Side-chain replacements in a nanobody against a DUF4844 protein

One glutamate stands midway along a row of acidic side chains on a helix of the target, a DUF4844 domain-containing protein from Pseudoalteromonas. That helix and the residues following it formed the site studied here. All structures were modelled, so every effect on binding is a prediction and none was measured.

Target sequence: MYDPLEDIIDQKLDVSDETVRSLISLSKGDLFSDLPGEIPGEKEMLIEHFQTVIDAIIQGIVANPSKLWVFTIIQTALIEIDGEDTETKEHFGDHIEMIMDVLSIESSDGLLGHYL

Starting nanobody: QVQLVESGGGSVQAGGSLRLSCAASGRNFDRLNMAWFRQAPGKERENVAVIFAVNGNTYYAESVKGRFTISRDNAKNTVYLQMNSLKPEDTAVYYCAAQRRYYGFTTSESSFDYWGQGTQVTVSS

In silico complex, binder last:
């Protein structure tokens, strides 16, 4: 069985106090504010999955400054939303990219493309 | 959704210049890698240039290096291709394309999910 984590090229991340503060700031932002809002409960579901991911990253990133470790956590949420429609997935992907920006990760090496 | 509309094509004498524009609709333009591809009659579509969203790095096909310049203006949601020293072999339909950075930094056509309709560039000798 294929696991897209196997294609991740691991990279040591440069994690500073500012990095962690930026993740916390992102986690408290107005998440999924541009989602159209036509489907009841959809925004709340996406927020819940995103919060699970970013909270786990905030808790562990200093001890685990690894691209592979980060995507192990992100993958758990990607599996949960795999059945959603394309637009929903694109909005979730937009927010995952914000985490990547804070961590200076330029590519998911195909992992996001597999699920999203 | 992302919609792409090219403009600026036309006919020009060899040695001349043209500037292509591609207007993107939608949010998050600043997160898209943008590219130009071209297809000459009877040939496969090929990548001409890419400008990457995250770091602004560029890639150029060997056949256009030094003559073509890709650029982007995130305030206008627009990508440009400045084509100088044009040759008859540059004659093609030019396509604007976009990809999310989900696929990594690649120039493969299959990794671009959004495409414009194309604009004709004809370079006469």
């Amino acid at each position: 069985m294929y696991d897209p984590l196997e294609d991740i090229i691991d990279q040591k991340l440069d994690v500073s106090d500012e990095t962690v503060r930026s993740l916390i700031s992102l986690s408290k932002g107005d998440l999924f504010s541009d989602l159209p809002g036509e489907i009841p409960g959809e925004k709340e579901m996406l927020i819940e999955h995103f919060q699970t991911v970013i909270d786990a990253i905030i808790q562990g990133i200093v001890a685990n400054p690894s691209k592979l470790w980060v995507f192990t956590i992100i993958q758990t949420a990607l599996i949960e939303i795999d059945g959603e429609d394309t637009e929903t997935k694109e909005h979730f992907g937009d927010h995952i990219e914000m985490i990547m920006d804070v961590l200076s990760i330029e590519s998911s090496d195909g992992l996001l493309g597999h699920y999203l | 959704q992302v919609q792409l509309v090219e403009s600026g094509g036309g006919s020009v004498q060899a040695g001349g210049s043209l500037r292509l524009s591609c207007a993107a609709s939608g949010r998050n333009f600043d997160r898209l890698n943008m590219a130009w591809f071209r297809q000459a009659p009877g040939k496969e579509r090929e990548n001409v240039a890419v400008i990457f969203a995250v770091n602004g790095n560029t890639y150029y096909a060997e056949s256009v290096k030094g003559r073509f310049t890709i650029s982007r203006d995130n305030a206008k949601n627009t990508v440009y291709l400045q084509m100088n020293s044009l040759k008859p072999e540059d004659t093609a339909v030019y396509y604007c394309a976009a990809q999310r950075r989900y696929y990594g930094f690649t120039t493969s056509e299959s990794s671009f999910d959004y495409w414009g309709q194309g604009t004709q560039v004809t370079v006469s000798s």

Residues were numbered sequentially along each chain, without an antibody numbering scheme. Each mutant was made from, and compared with, the best design up to that point, called the working design.

The first replacement was Asp113Ser in CDR3. The starting nanobody had no reliable placement on the target, so the aspartate had no assignable contacts. In the model, binding moved upward, and the mutant became the working design. The serine made no lasting contact, so contacts did not explain the gain, although removing a negative charge may have eased the approach to an acidic surface.

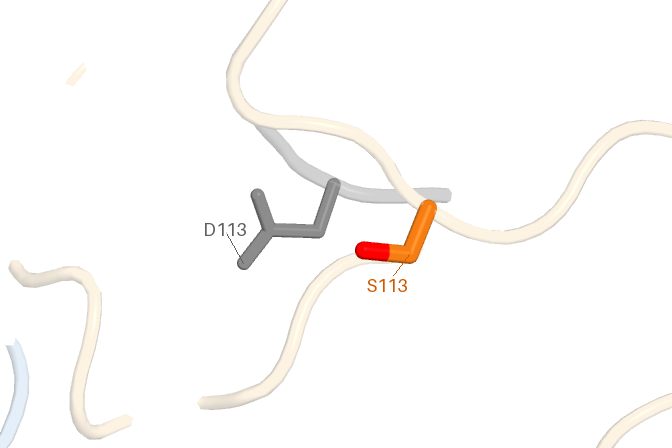
Asp113Ser, with no target residue near enough to draw; in the close-ups, old side chains are gray, new ones orange and target residues blue. In every panel, a dashed line is a polar contact in that particular model; the description keeps to bonds found in a majority of the models.

Arg27Trp altered a CDR1 arginine that formed salt bridges with the target's Glu90 and Asp94, and both hydrogen-bonded to and rested against its His91. The predicted effect was weaker binding. The mutant could not be placed reliably, perhaps because this design depended on the charge pairing that tryptophan could not supply.

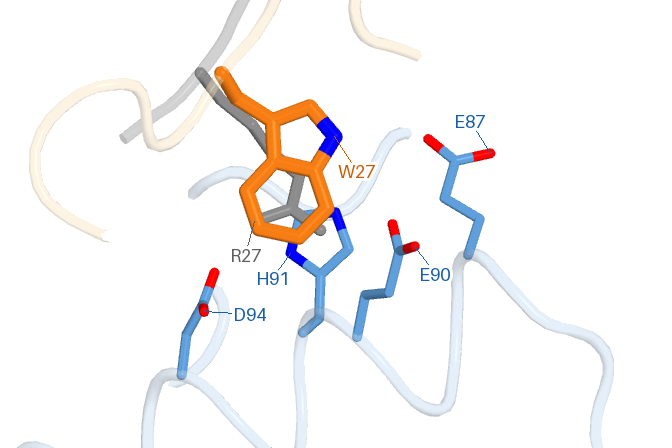
Arg27Trp beside the target's Glu90, His91 and Asp94.

Arg31Tyr + Tyr102Phe changed CDR1 and CDR3 together. Arg31 lay against the target's Asp94 and paired with its Glu97 and Asp101. Tyr102 touched the target's Gly93, Leu112 and Leu116 and made a backbone hydrogen bond with its Glu97. The predicted grip loosened greatly, and no dependable pose remained. A charge and a hydroxyl had gone at once, so neither could be blamed alone.

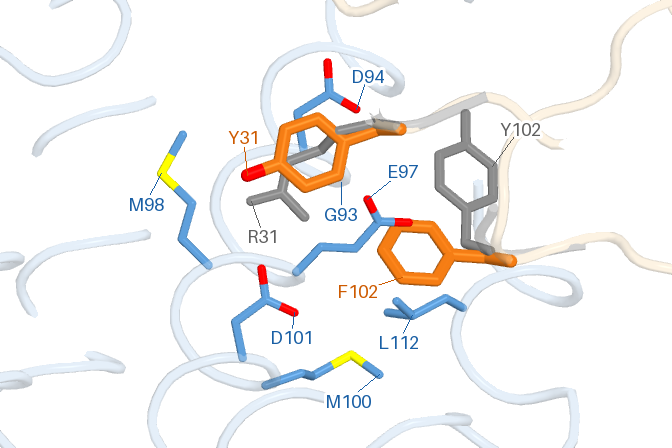
Arg31Tyr + Tyr102Phe laid onto the earlier pose, with the target's Asp94, Glu97, Asp101 and Leu112.

In Gly104Asp + Phe105Trp, both in CDR3, the glycine had no lasting contact and the phenylalanine only grazed the target's Ser107. Predicted affinity rose far above that of the working design, and both replacements were carried forward. Asp104 hydrogen-bonded to the target's Ser107 and Trp105 brushed its Glu106, while the nanobody's Tyr102 lost its contacts with Gly93 and Glu97. The new bond, or a stiffer loop without glycine, may have helped, but the replacements were not tested separately.

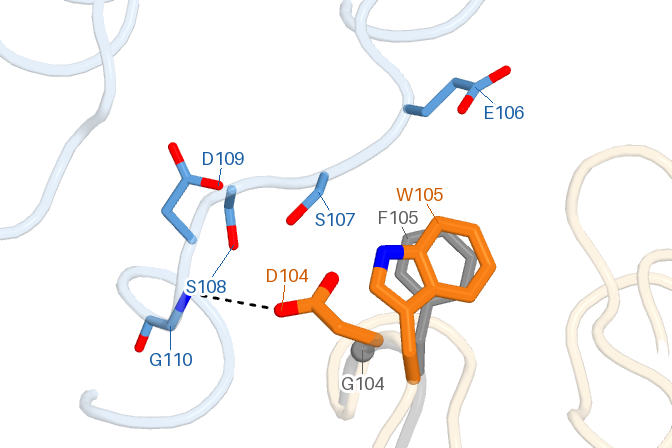
Gly104Asp + Phe105Trp near the target's Glu106, Ser107 and Ser108.

Tyr102Lys + Tyr114Asn replaced two CDR3 tyrosines, the first resting on the target's Leu112, Gly113 and Leu116, the second hydrogen-bonded to its Glu90. The pair was a large predicted loss for binding, leaving no trustworthy pose. Lysine may have covered the leucines poorly, and asparagine may have been too short to reach the glutamate.

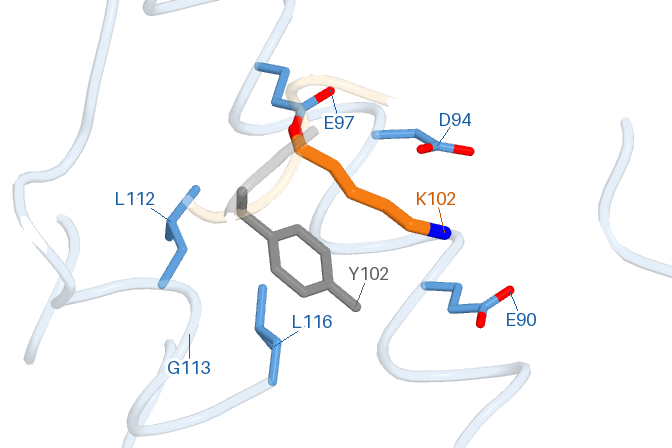
Tyr102Lys with the target's Leu112, Gly113 and Leu116.

Arg31Tyr + Tyr102Ile removed the arginine's contacts with the target's Asp94, Glu97 and Asp101, along with the ring lying on its leucine patch. Modelled binding moved sharply downward, and the nanobody's position became uncertain. Keeping position 102 hydrophobic did not preserve the complex, though the lost salt bridges of Arg31 could equally have been responsible.

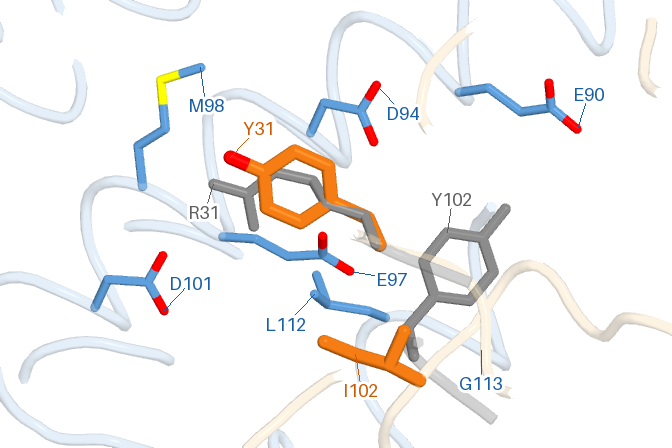
Arg31Tyr + Tyr102Ile laid onto the earlier pose, near the target's Asp94, Glu97, Asp101 and Leu112.

Arg27Glu + Arg100Tyr came next. Arg27 now paired with the target's Asp34 and Asp94 and still engaged its His91, while Arg100 in CDR3 lay against the target's Glu90 and paired with its Asp94. The expected effect was much weaker binding, and no convincing pose emerged. Removing two positive charges and adding a negative one plausibly worked against so acidic a site.

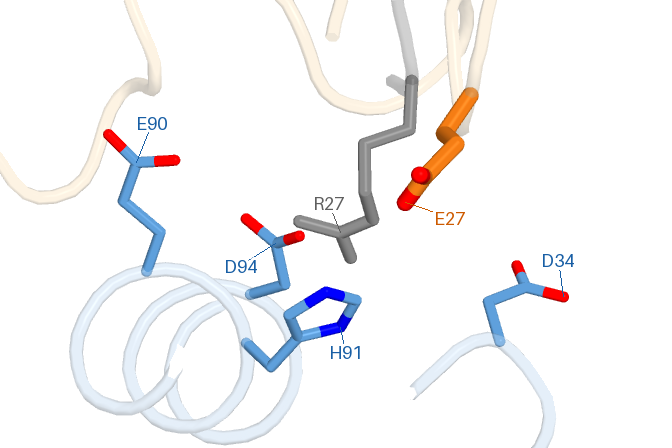
Arg27Glu facing the target's Asp34, Glu90, His91 and Asp94.

Tyr102Gln changed only the residue covering the target's Leu112, Gly113 and Leu116. The computed grip loosened greatly, and the mutant found no settled position. This isolated Tyr102 as important, presumably because a flexible, polar glutamine could not provide the broad face of a ring.

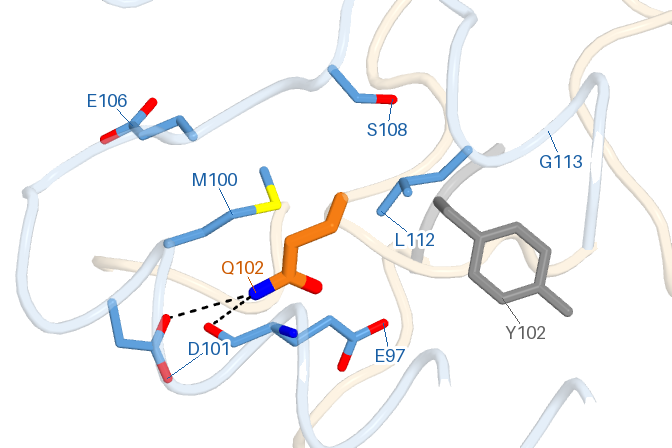
Tyr102Gln with the target's Glu97, Leu112 and Gly113.

Arg27Trp + Arg31His replaced both CDR1 arginines, which contacted the target's Asp34, His91 and Asp94, and its Asp94, Glu97 and Asp101, respectively. Computed affinity rose above that of the working design, and the pair was kept. Trp27 lay across the target's Glu90, His91 and Asp94. His31 hydrogen-bonded to its Asp94 and Asp101 and touched its Glu97 and Met98. In CDR3, Arg101 gained a hydrogen bond to the Glu97 backbone and Tyr102 one to Glu90, while Arg100 lost its salt bridge to Asp94 and Tyr114 its bond to Glu90. A closer fit along the helix may have compensated for the lost charges. Since Arg27Trp alone had fared worse earlier, its value seemed to depend on His31, the intervening CDR3 replacements, or both.

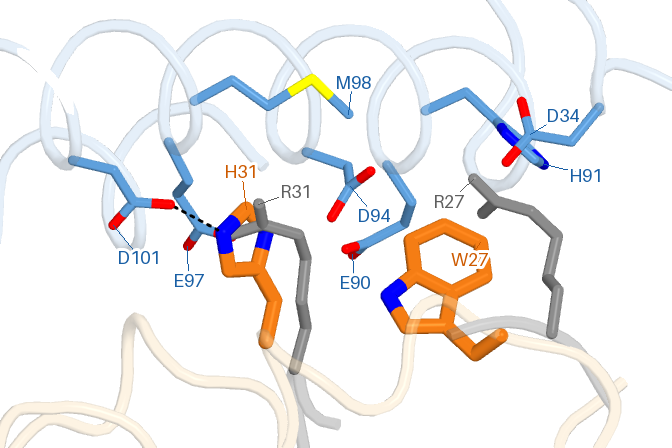
Arg27Trp + Arg31His along the target's Glu90, His91, Asp94, Glu97, Met98 and Asp101.

Arg101Lys altered a CDR3 arginine that lay against the target's Glu97, hydrogen-bonded to the backbone of its Glu97 and Ile105, and formed a salt bridge with its Asp101. The replacement was a large predicted loss for binding, with no reliable pose. Positive charge was apparently insufficient: arginine's flat guanidinium group can donate hydrogen bonds over a wider span than lysine's amine.

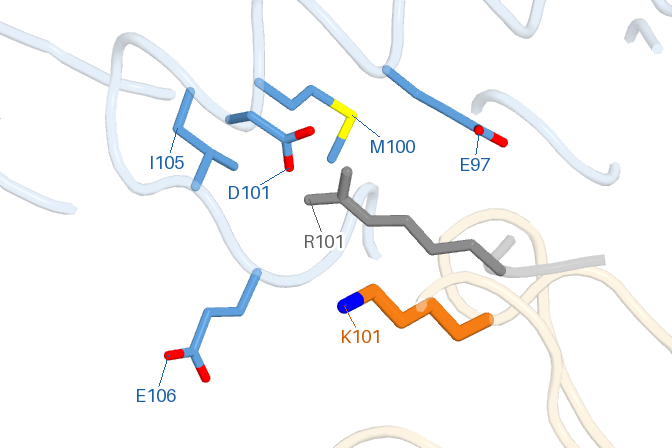
Arg101Lys among the target's Glu97, Asp101 and Ile105.

Arg101Glu reversed the charge of the same residue, which linked the target's Glu97, Asp101 and Ile105. In the model, binding moved far downward. The new glutamate sat close to the target's Glu97, and the pose shifted, plausibly through repulsion and the loss of hydrogen-bond donors. Trp27 left the target's Glu90 and His91, and His31 lost its bond to Asp94. New contacts from the nanobody's Asn28, Arg100 and Tyr103 did not compensate.

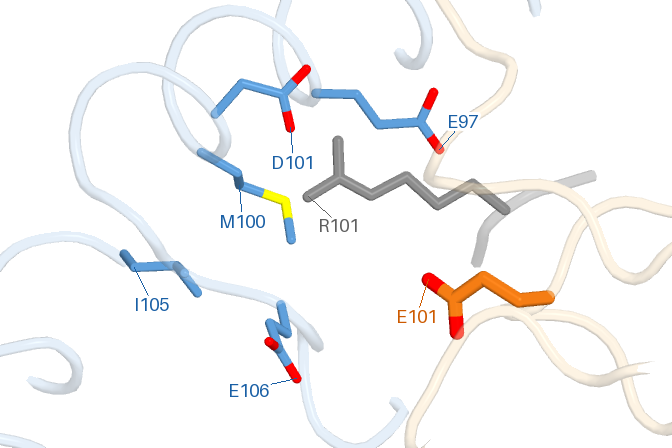
Arg101Glu with the target's Glu97, Asp101 and Ile105.

Val54Ala + Asp104Asn involved a CDR2 valine resting on the target's Glu106 and the aspartate bonded to its Ser107. The predicted effect was much weaker binding, and the complex could not be modelled with confidence. Alanine offered less surface and asparagine lacked the charge, but their contributions could not be separated.

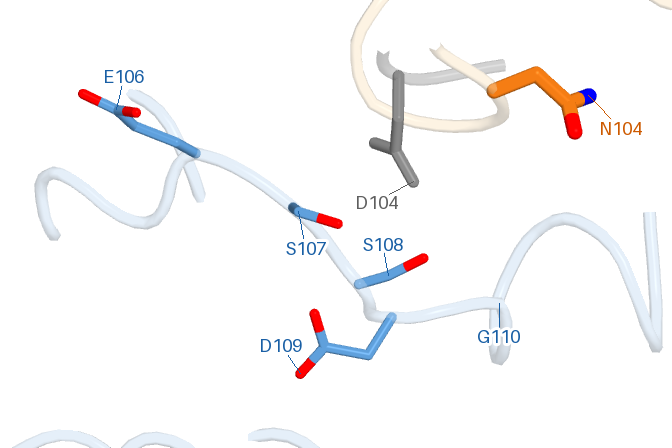
Asp104Asn near the target's Glu106, Ser107 and Ser108.

Trp27Arg + Tyr102Trp exchanged the ring lying on the target's Glu90, His91 and Asp94, and the tyrosine that bonded to its Glu90 and covered its leucine patch. The predicted grip loosened. Arg27 regained its contacts with the target's Asp34, His91 and Asp94, and Trp102 still covered the leucines while reaching Gly93 and Glu97. Arg100 and Tyr114 recovered earlier interactions, but His31 lost its bonds to Asp94 and Asp101 and its contact with Met98. That disturbance may have outweighed the restored salt bridges.

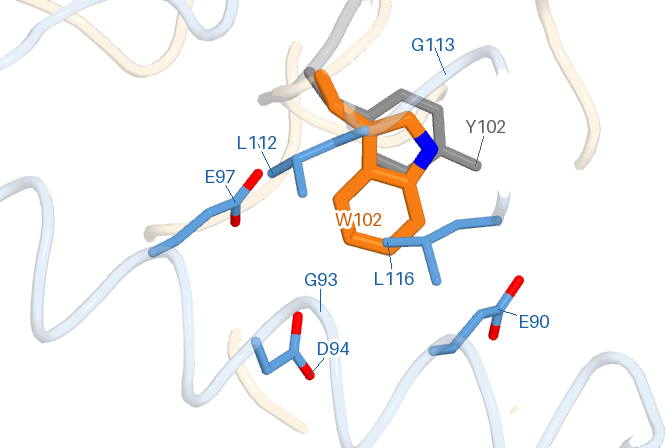
Tyr102Trp with the target's Glu90, Gly93, Glu97, Leu112 and Leu116.

Asn28Thr + Arg101Lys changed a CDR1 asparagine hydrogen-bonded to the target's Asp94, and the arginine joining its Glu97, Asp101 and Ile105. Modelled affinity sank far below that of the working design, and no pose was dependable. The lysine had done as much alone, so little could be learned about the threonine.

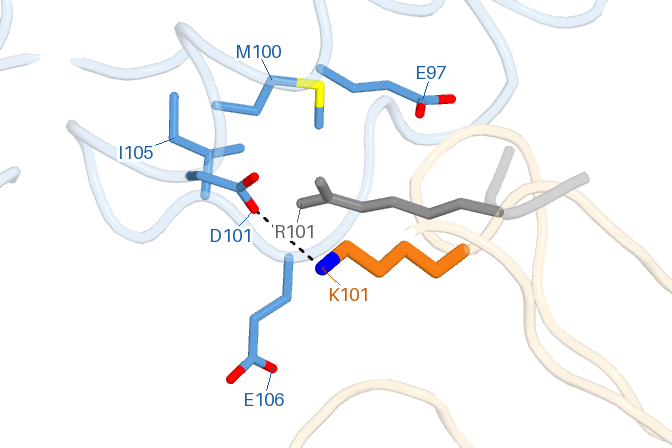
Arg101Lys near the target's Glu97, Met100, Asp101 and Ile105.

Arg101Lys + Asp104Tyr altered that same arginine together with the aspartate bonded to the target's Ser107. The pair was a large predicted loss for binding, again without a settled pose. The tyrosine did not rescue the lysine, and its own effect remained unknown.

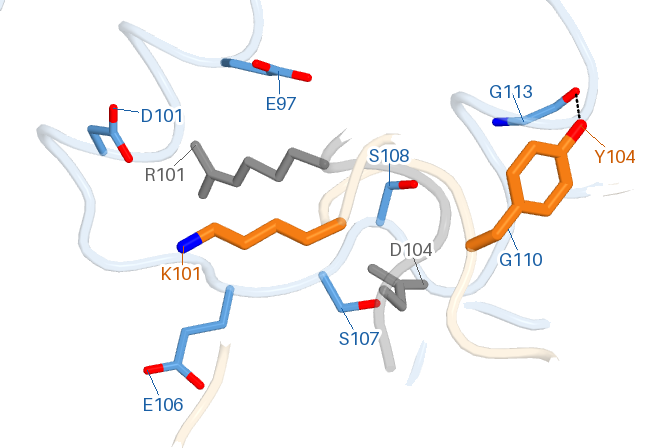
Arg101Lys + Asp104Tyr with the target's Glu97, Asp101, Glu106 and Ser107.

In Asn28His + Arg100Lys, the asparagine had bonded to the target's Asp94, while the arginine had lain against its Glu90, bonded to that residue's backbone and formed salt bridges with Glu90 and Glu97. Modelled binding moved sharply downward, leaving the placement uncertain. Lysine may have been unable to span both glutamates, or histidine may have fitted poorly beside Asp94.

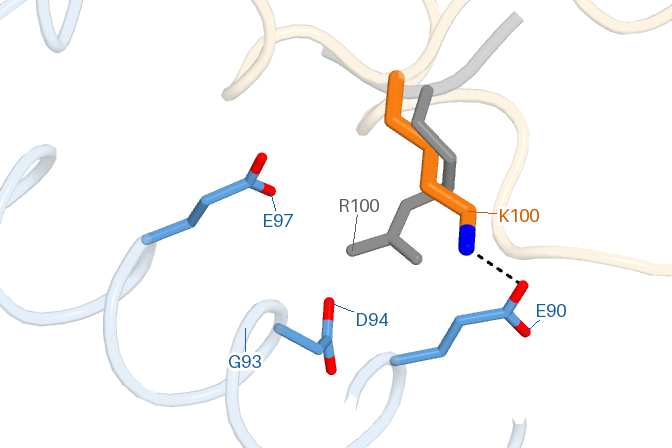
Arg100Lys with the target's Glu90, Asp94 and Glu97.

Val54Ile + Arg101Ala enlarged the residue touching the target's Glu106 and truncated the one reaching its Glu97, Asp101 and Ile105. The computed effect was much weaker binding, with no credible pose. Given the other mutants at position 101, losing the guanidinium group was a sufficient explanation, although the isoleucine was never tested alone.

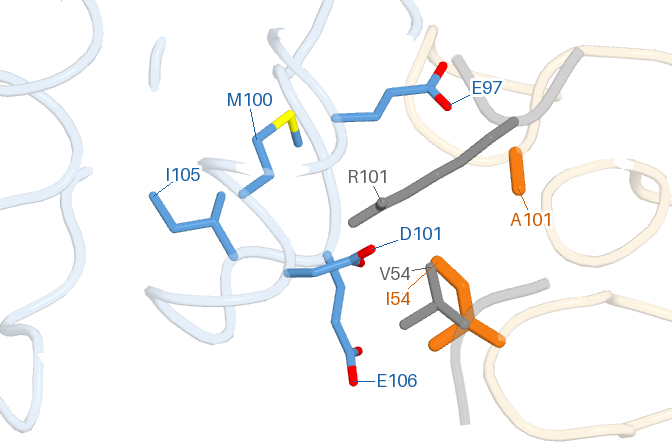
Val54Ile + Arg101Ala near the target's Glu97, Asp101, Ile105 and Glu106.

His31Tyr + Tyr102Phe replaced the histidine bridging the target's Asp94 and Asp101, and the tyrosine that bonded to its Glu90 and covered its leucines. The computed grip loosened greatly. Tyr31 retained contact with the target's Glu97 and Asp101 but not with Asp94 or Met98, and Phe102 still covered the leucines but had no hydroxyl for Glu90. Trp27 left Glu90 and His91, and Asn28 lost its bond to Asp94, despite new contacts from the nanobody's Arg101, Tyr103 and Asp104. The bulkier residue at position 31 may have displaced CDR1, though the missing hydroxyl could also have mattered.

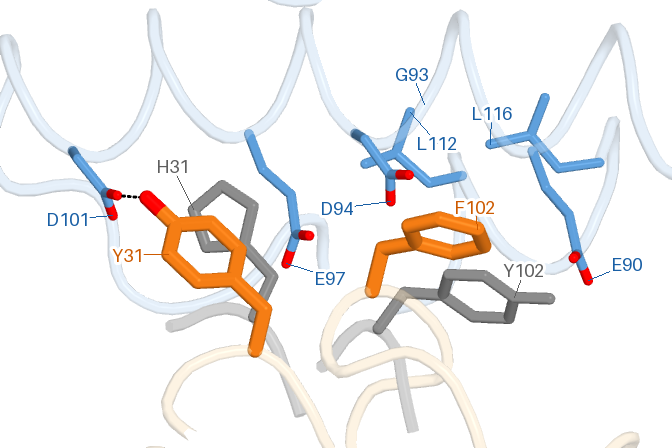
His31Tyr + Tyr102Phe with the target's Glu90, Asp94, Glu97, Asp101, Leu112 and Leu116.

The best design overall carried Arg27Trp + Arg31His + Gly104Asp + Phe105Trp + Asp113Ser. It had a confidently modelled interface and was predicted to bind far better than the starting nanobody.

Final sequence: QVQLVESGGGSVQAGGSLRLSCAASGWNFDHLNMAWFRQAPGKERENVAVIFAVNGNTYYAESVKGRFTISRDNAKNTVYLQMNSLKPEDTAVYYCAAQRRYYDWTTSESSFSYWGQGTQVTVSS

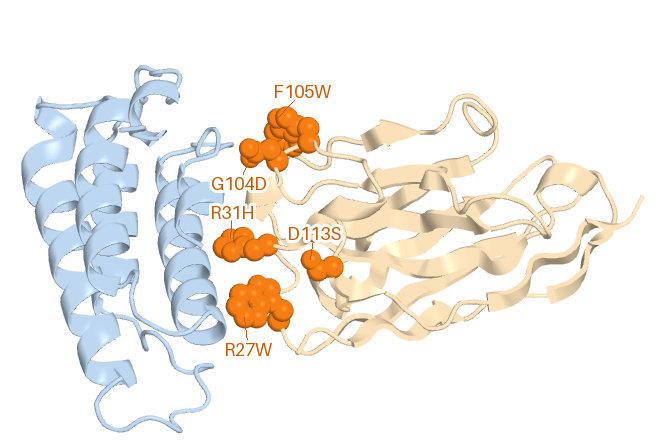
The final complex, with the target pale blue, the nanobody pale orange and the side chains that differ from the start as orange spheres.

The predictions favored a binder that met the target's acidic helix with well-placed hydrogen-bond donors and covered the neighboring leucines with a ring. The clearest preferences in the nanobody were arginine at position 101, linking the target's Glu97, Asp101 and Ile105, and tyrosine at position 102, lying on its Leu112, Gly113 and Leu116 while bonding to Glu90. Evidence from paired replacements also favored Arg100 between the target's Glu90 and Glu97, and Trp27 together with a compact, polar His31 along the helix, with Asn28 bonded to Asp94. At the target's loop, the best design held Val54 and Asn55 against Glu106 and Asp104 against Ser107, although none was tested alone. The predictions disfavored lysine as a stand-in for arginine, negative charge facing the acidic helix, non-aromatic residues at position 102, and the combinations that placed tyrosine at position 31.